# Designing a minibinder against a ribonuclease P protein

The chemical problem at this site is to cover exposed hydrophobic side chains while satisfying the polar groups around them: a helix bearing aspartates, a strand bearing arginine and a lysine-rich loop. The target is the protein component of ribonuclease P from Flavobacteriales, and the binder is a helical protein of 91 residues. All structures and outcomes here are computed, not measured.

Target sequence: MKLTFGKNEKLKSRKAFDELFSDGKTFVSHPIRFVYKIKPKADYNIRVGVSVGKKKFKYAVDRNLLKRRAKEAYRLNKLLLEPNENYSVDLVMIYTSTKHQPFEVIEQSVKTLLEKLNEAIQTKKD

Starting binder: NEEEEEEEEERKEYIMEKEMAQRTVGNFRKMVNRLFAEGKISEELKNEALEKIGKLAEKMEKEGLEDFDFPDFLTKYHDMLDAFREKAAQQ

Predicted structure:
Amino acid sequence: MKLTFGKNEKLKSRKAFDELFSDGKTFVSHPIRFVYKIKPKADYNIRVGVSVGKKKFKYAVDRNLLKRRAKEAYRLNKLLLEPNENYSVDLVMIYTSTKHQPFEVIEQSVKTLLEKLNEAIQTKKD
Amino acid sequence: NEEEEEEEEERKEYIMEKEMAQRTVGNFRKMVNRLFAEGKISEELKNEALEKIGKLAEKMEKEGLEDFDFPDFLTKYHDMLDAFREKAAQQ
Repeated sequence: MKLTFGKNEKLKSRKAFDELFSDGKTFVSHPIRFVYKIKPKADYNIRVGVSVGKKKFKYAVDRNLLKRRAKEAYRLNKLLLEPNENYSVDLVMIYTSTKHQPFEVIEQSVKTLLEKLNEAIQTKKD
Repeated sequence: NEEEEEEEEERKEYIMEKEMAQRTVGNFRKMVNRLFAEGKISEELKNEALEKIGKLAEKMEKEGLEDFDFPDFLTKYHDMLDAFREKAAQQ
């Protein structure tokens, strides 16, 4: 899995990753699973990572292709997440299919999941 | 020498993923034991949760670094966590 590792502060905190994976909630729309945590507002709106499993895709080129497709699907549709003054979100998108799904299938799943995530953010009570 | 740098970063990612999974297992056990000590879950639910996480942890530890599939682990973990949360809410 390649979470955003660099000088980008959005996903550098080991504590933030531990909390996401230990305590996160999920939405599923094959071939994508969202693992997410809605948090009190910080200096960002959302931080996003993508994970593709090694057992189903042994070659890095295949995993990187699927990661790029998921990232592009997110980038093109991220405005489905409305701004929120009270909350920030940590998100990992997990690719769950055993097959190379076309971009259009991945994008439809990401759109569906972003709509569900937006609803969860905007209706959250504390 | 971009290939060597990419391979080194991928290896570091695998190490971090396995370490994160190990901490996730540990954090789940701490949460379950705390909820039981606080009287929020039954001993039966505690024992069931600890058994399920134990099986997942055993599978994870049997896998070598390059064979460990972190997304598969996360999927199984979160399915288990969701089931646990649902049962805990009924107590």

Initially, the binder's helix 3 lies across target Phe21, Val35 and Ile94, its helix 1 runs beside target Phe17 and Asp18, and the loop before helix 3 meets target Lys54 and Lys55. Each candidate is made from, and compared with, the best design so far, called the parent.

## 1. p.Asp72Glu

With p.Asp72Glu in helix 3, predicted affinity increases. The aspartate has no steady partner, whereas glutamate forms a salt bridge with target Lys55, probably thanks to its extra methylene. Binder Asp69 also gains a hydrogen bond to the backbone of target Lys54. This candidate becomes the parent.

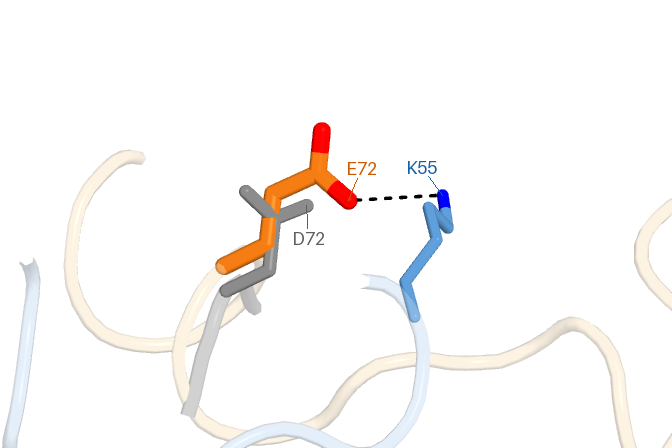
The site of p.Asp72Glu, with the old side chain in gray, the new one in orange and target Lys55 in blue. Dashes in these pictures mark polar contacts in a single prediction; the discussion ignores those that don't recur across predictions.

## 2. p.Met20Ser, p.Glu63Lys, p.Thr75Val

Combining p.Met20Ser, p.Glu63Lys and p.Thr75Val outperforms the parent in silico. In helix 3, Val75 rests against target Arg33, which threonine only grazes. In helix 1, Ser20 gives up most of methionine's contact with target Phe17 and Phe21, and loop position 63 loses its salt bridge to target Lys55. The contacts do not clearly explain the net gain, and no mutation can be credited alone. All three are carried forward.

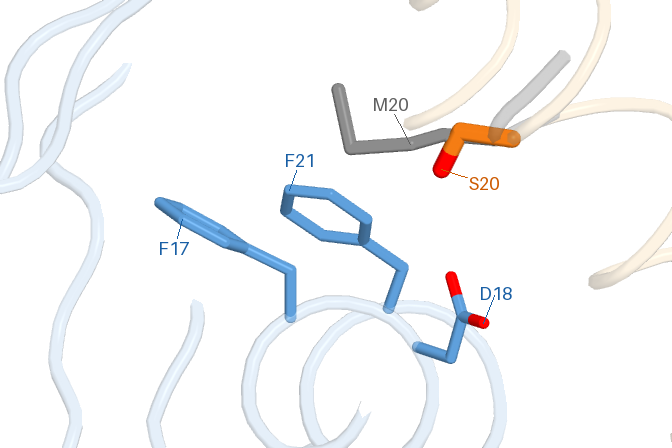
The p.Met20Ser mutation beside target Phe17, Asp18 and Phe21.

## 3. p.Arg85Phe

The predicted effect of p.Arg85Phe is strongly negative. From late in helix 3, arginine pairs with target Asp23 and hydrogen-bonds to the backbone of target Asp23 and Gly24. Phenylalanine finds no lasting contact, which suggests that the end of this target helix calls for hydrogen-bond donors and positive charge.

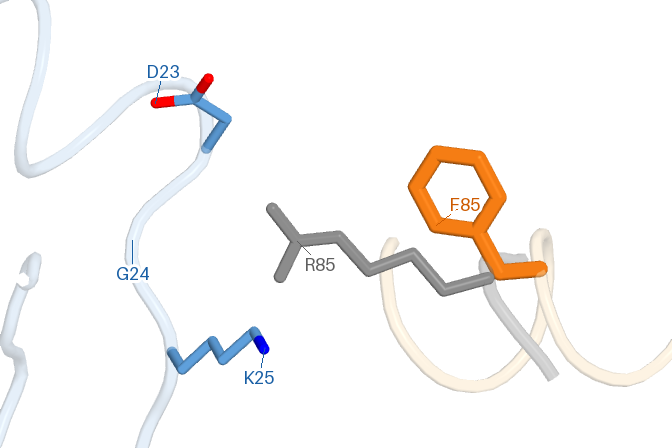
The p.Arg85Phe mutation with target Asp23, Gly24 and Lys25.

## 4. p.His78Leu

The p.His78Leu candidate ranks far worse. In the middle of helix 3, histidine sits against target Phe21, Thr26 and Val35 and hydrogen-bonds to the Phe21 backbone. Leucine keeps only the Val35 contact. The niche seems to suit a flat ring that can both pack and satisfy a backbone group.

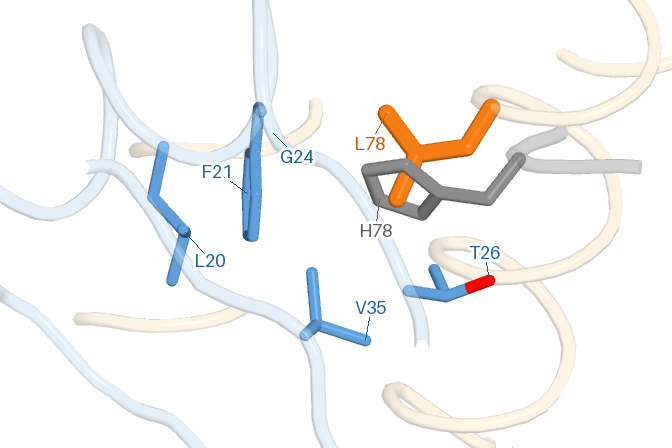
The p.His78Leu mutation among target Phe21, Thr26 and Val35.

## 5. p.Thr24Ile

Predicted affinity decreases with p.Thr24Ile in helix 1. Isoleucine retains threonine's contact with target Ser22 and also reaches target Phe21, while binder Glu13 loses its hydrogen bond to the backbone of target Met1. The local contacts do not explain the decline: added packing is not necessarily a gain.

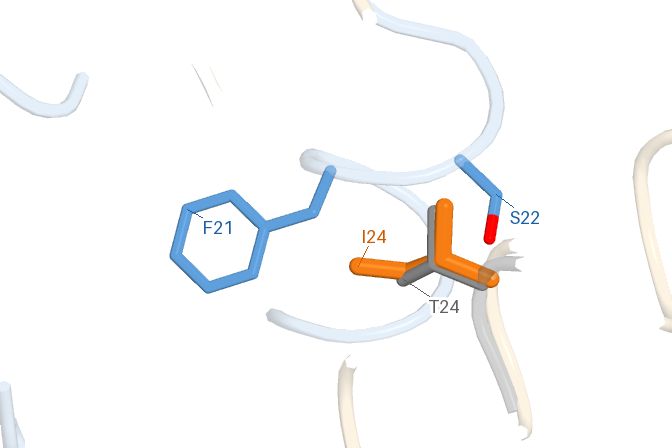
The p.Thr24Ile mutation next to target Phe21 and Ser22.

## 6. p.Leu74Val

With p.Leu74Val, the design underperforms in silico by a wide margin. This helix 3 leucine spans target Phe21 and Ile94, but valine here reaches only Phe21. Binder Phe68 also loses its backbone hydrogen bond to target Lys54. The shorter, β-branched side chain probably fills the hydrophobic patch less well.

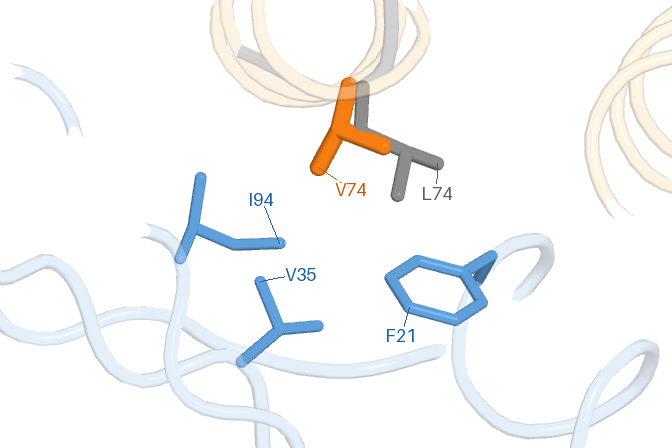
The p.Leu74Val mutation with target Phe21, Val35 and Ile94.

## 7. p.Pro71Thr, p.Leu74Val, p.His78Leu

Together, p.Pro71Thr, p.Leu74Val and p.His78Leu, all in helix 3, rank far worse. Position 71 keeps target Gly53 but trades target Ser51 for Val52. Val74 does reach target Ile94 this time, while Leu78 again touches only target Val35. Each of those two mutations is costly alone, so the result says little about Thr71.

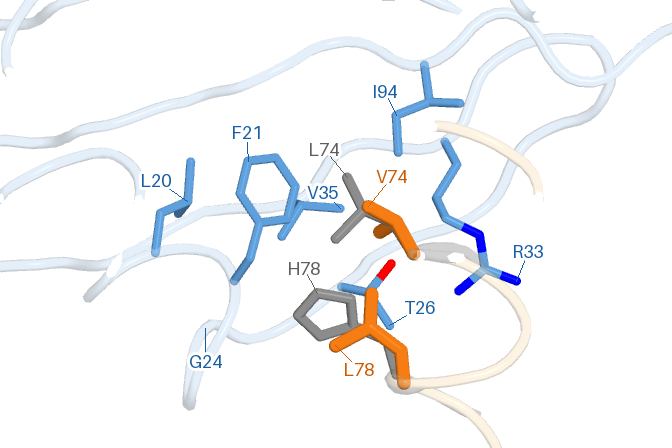
The p.His78Leu and p.Leu74Val mutations near target Phe21, Thr26, Val35 and Ile94.

## 8. p.Thr24Ile, p.Pro71Thr, p.His78Leu

For p.Thr24Ile, p.Pro71Thr and p.His78Leu, the predicted effect is negative. Position 24 moves from target Ser22 to Phe21, and Leu78 touches target Thr26 and Val35 but lacks histidine's hydrogen bond. Thr71 now hydrogen-bonds to target Ser51 and the backbone of target Gly53. These bonds, absent in candidate 7, may help explain why the loss is milder than with p.His78Leu alone.

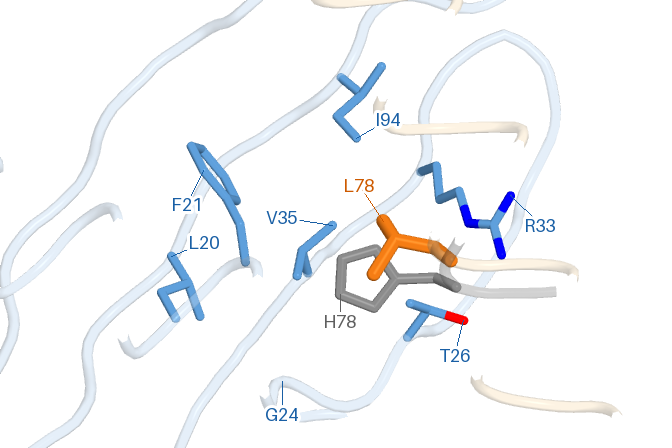
The p.His78Leu mutation in this combination, with target Phe21, Thr26, Arg33 and Val35.

## 9. p.Tyr14Arg, p.Tyr77Gln, p.Leu81Ile

With p.Tyr14Arg, p.Tyr77Gln and p.Leu81Ile, predicted affinity decreases sharply. The new helix 1 arginine still lies against target Lys54, but brings positive charge near both that lysine and target Arg63. In helix 3, Gln77 loses tyrosine's packing and hydrogen bond with target Ser22, and Ile81 lets go of target Asp23. The binder shifts, and both repulsion and lost contacts could contribute.

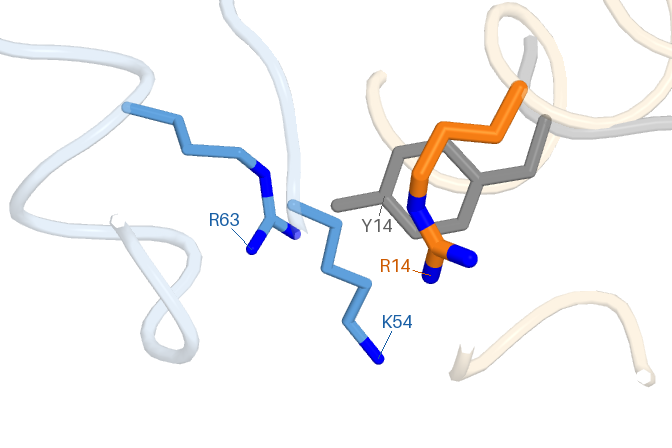
The p.Tyr14Arg mutation near target Lys54 and Arg63, with the old binder laid onto the new pose.

## 10. p.Ser20Asn, p.Val75Tyr, p.Tyr77Ser

The candidate carrying p.Ser20Asn, p.Val75Tyr and p.Tyr77Ser ranks far worse. It cannot be placed reliably on the target, so its contacts are unknown. Tyr75 might crowd target Arg33, and Ser77 may be too short to reach target Ser22, but both ideas are conjecture.

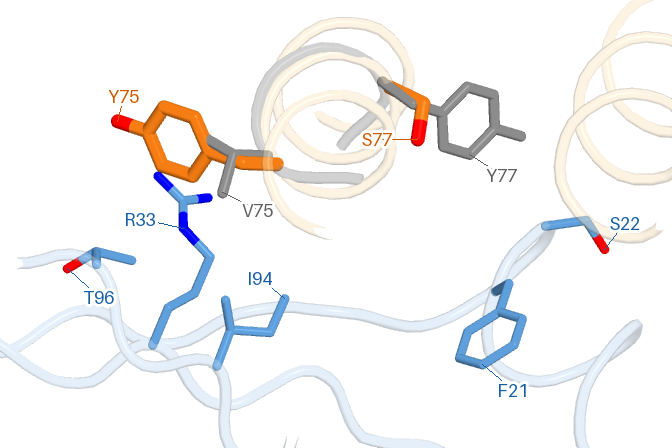
The p.Val75Tyr and p.Tyr77Ser mutations laid onto the parent's pose, near target Phe21, Ser22, Arg33 and Ile94.

## 11. p.Gln22Gly

Predicted affinity is essentially unchanged by p.Gln22Gly. Neither residue at this helix 1 position engages the target, and glycine's usual cost to a helix is not apparent. The parent stays.

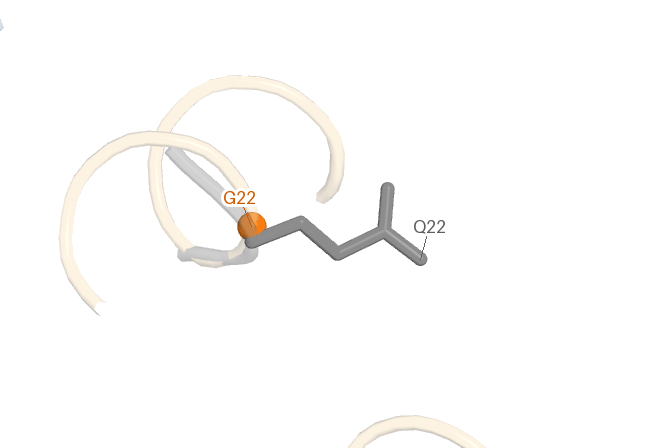
The p.Gln22Gly mutation, with no target residue close enough to draw.

## 12. p.Asn27Tyr, p.Glu66Tyr, p.Leu81Ala

The combination of p.Asn27Tyr, p.Glu66Tyr and p.Leu81Ala underperforms in silico. Where asparagine only brushes the target, Tyr27 in helix 1 lies against target Ser22 and Asp23 and hydrogen-bonds to the latter. However, Ala81 loses leucine's contact with that aspartate, loop residue Tyr66 finds no partner, and binder Leu65 loses its backbone bond to target Lys54. These losses may outweigh what Tyr27 adds.

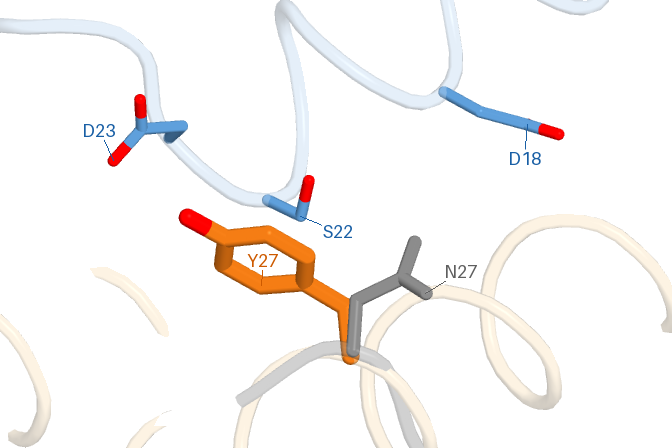
The p.Asn27Tyr mutation beside target Asp18, Ser22 and Asp23.

## 13. p.Thr24Asp, p.Leu65Gln, p.Asp82Ser

Introducing p.Thr24Asp, p.Leu65Gln and p.Asp82Ser has a strongly negative predicted effect. In the parent, these positions contact target Ser22, Lys54 and Thr26, respectively, but the candidate has no trustworthy placement to compare. A carboxylate near target Phe21 could be costly to desolvate, though the cause remains unresolved.

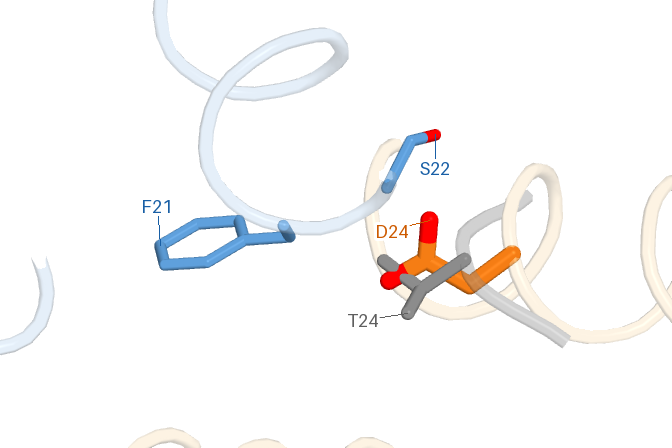
The p.Thr24Asp mutation with target Phe21 and Ser22.

## 14. p.Glu17Asp, p.Asp82Pro, p.Arg85Asn

With p.Glu17Asp, p.Asp82Pro and p.Arg85Asn, the design ranks far worse. The binder shifts, and position 17 in helix 1 exchanges its bond to the backbone of target Met1 for a salt bridge with target Lys54. Pro82 loses the hydrogen bond to target Thr26 and may distort helix 3. Asn85 keeps none of arginine's bonds to target Asp23 and Gly24, echoing candidate 3.

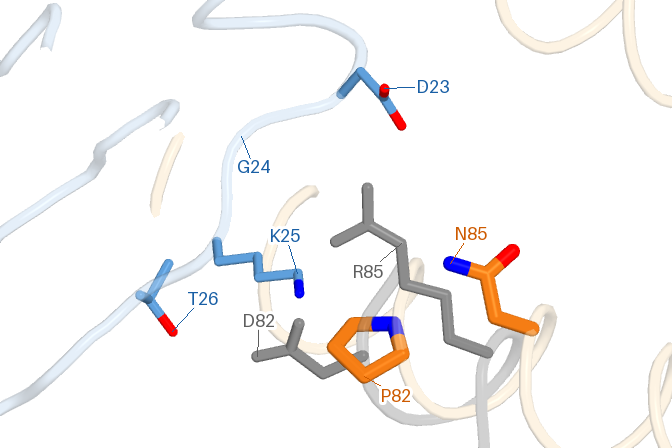
The p.Arg85Asn and p.Asp82Pro mutations near target Asp23, Gly24 and Thr26.

## 15. p.Glu17Asp

Alone, p.Glu17Asp ranks about level with the parent, which is retained. Asp17 loses the bond to target Met1, and the binder repositions: its Glu8 and Glu9 gain salt bridges to target lysines, while its Glu10 parts from target Arg63. This points to the helix 3 mutations as the likely trouble in candidate 14.

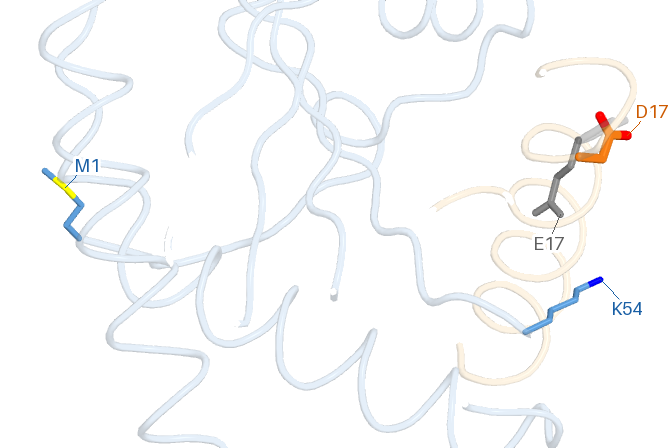
The p.Glu17Asp mutation with target Met1 and Lys54.

## 16. p.Glu7Lys

The predicted effect of p.Glu7Lys, early in helix 1, is positive. Neither side chain holds a target contact, and binder Glu17 loses its bond to target Met1, so the interface does not explain the gain. Lysine might ease repulsion within this glutamate-rich stretch of the binder. This candidate becomes the parent.

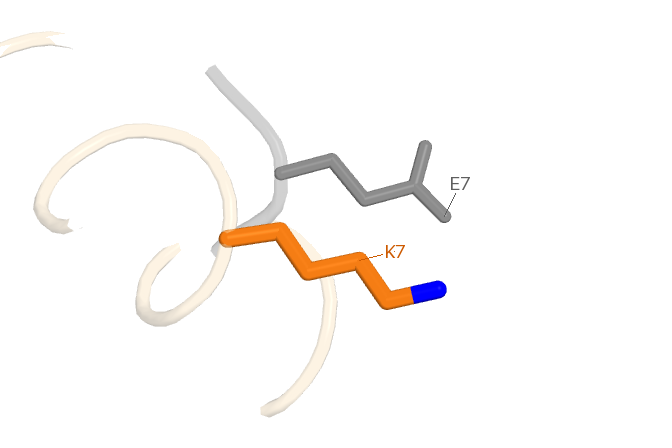
The p.Glu7Lys mutation, with no target residue near enough to show.

## 17. p.Glu66Ile, p.Asp82Arg, p.Arg85Lys

With p.Glu66Ile, p.Asp82Arg and p.Arg85Lys, predicted affinity decreases greatly. Loop position 66 still only skims target Lys54, and Arg82 loses the hydrogen bond to target Thr26. Lys85 preserves the salt bridge to target Asp23 but not arginine's bonds to the target backbone. Charge alone may be insufficient there, although this mutation is not tested separately.

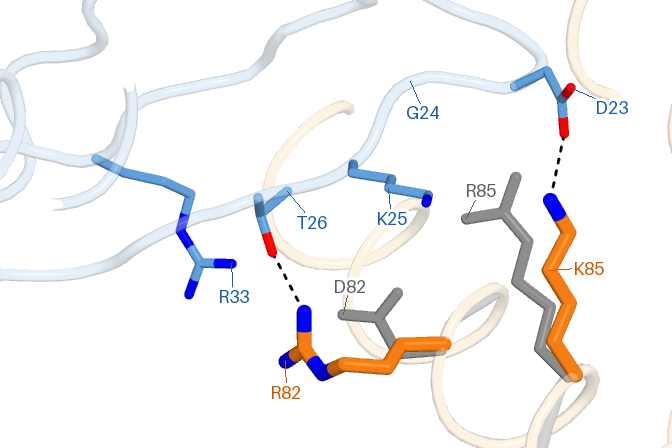
The p.Arg85Lys and p.Asp82Arg mutations near target Asp23, Gly24, Thr26 and Arg33.

## What this target wants from a binder

The best design is candidate 16, which carries p.Glu7Lys, p.Met20Ser, p.Glu63Lys, p.Asp72Glu and p.Thr75Val. It ranks far better than the start, and its interface is predicted with confidence.

Final binder: NEEEEEKEEERKEYIMEKESAQRTVGNFRKMVNRLFAEGKISEELKNEALEKIGKLAEKMEKKGLEDFDFPEFLVKYHDMLDAFREKAAQQ

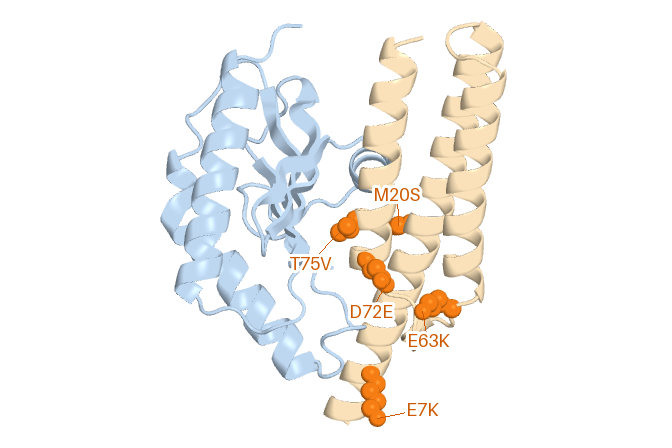
The final complex, with the target in pale blue, the binder in pale orange and side chains that differ from the start as orange spheres.

The predictions favor an interface carried by the binder's helix 3. The clearest preferences are Leu74, long enough to span target Phe21 and Ile94; His78, which both packs and hydrogen-bonds at target Phe21; and Arg85, which engages target Asp23 and the adjoining backbone. Glutamate at binder position 72 is favored for reaching target Lys55.

Binder Val75, Tyr77, Leu81 and Asp82 meet target Arg33, Ser22, Asp23 and Thr26, respectively, and appear worth keeping, though the evidence comes only from combined mutations. Helix 1 tolerates the single mutations at positions 17 and 22, and lysine is preferred to glutamate at position 7.

The predictions disfavor shortening binder Leu74 and putting hydrophobic residues in place of binder Thr24, His78 or Arg85. More tentatively, they argue against positive charge at binder position 14 and proline at position 82. Overall, they favor covering target Phe21 while keeping hydrogen bonds to the backbone around it.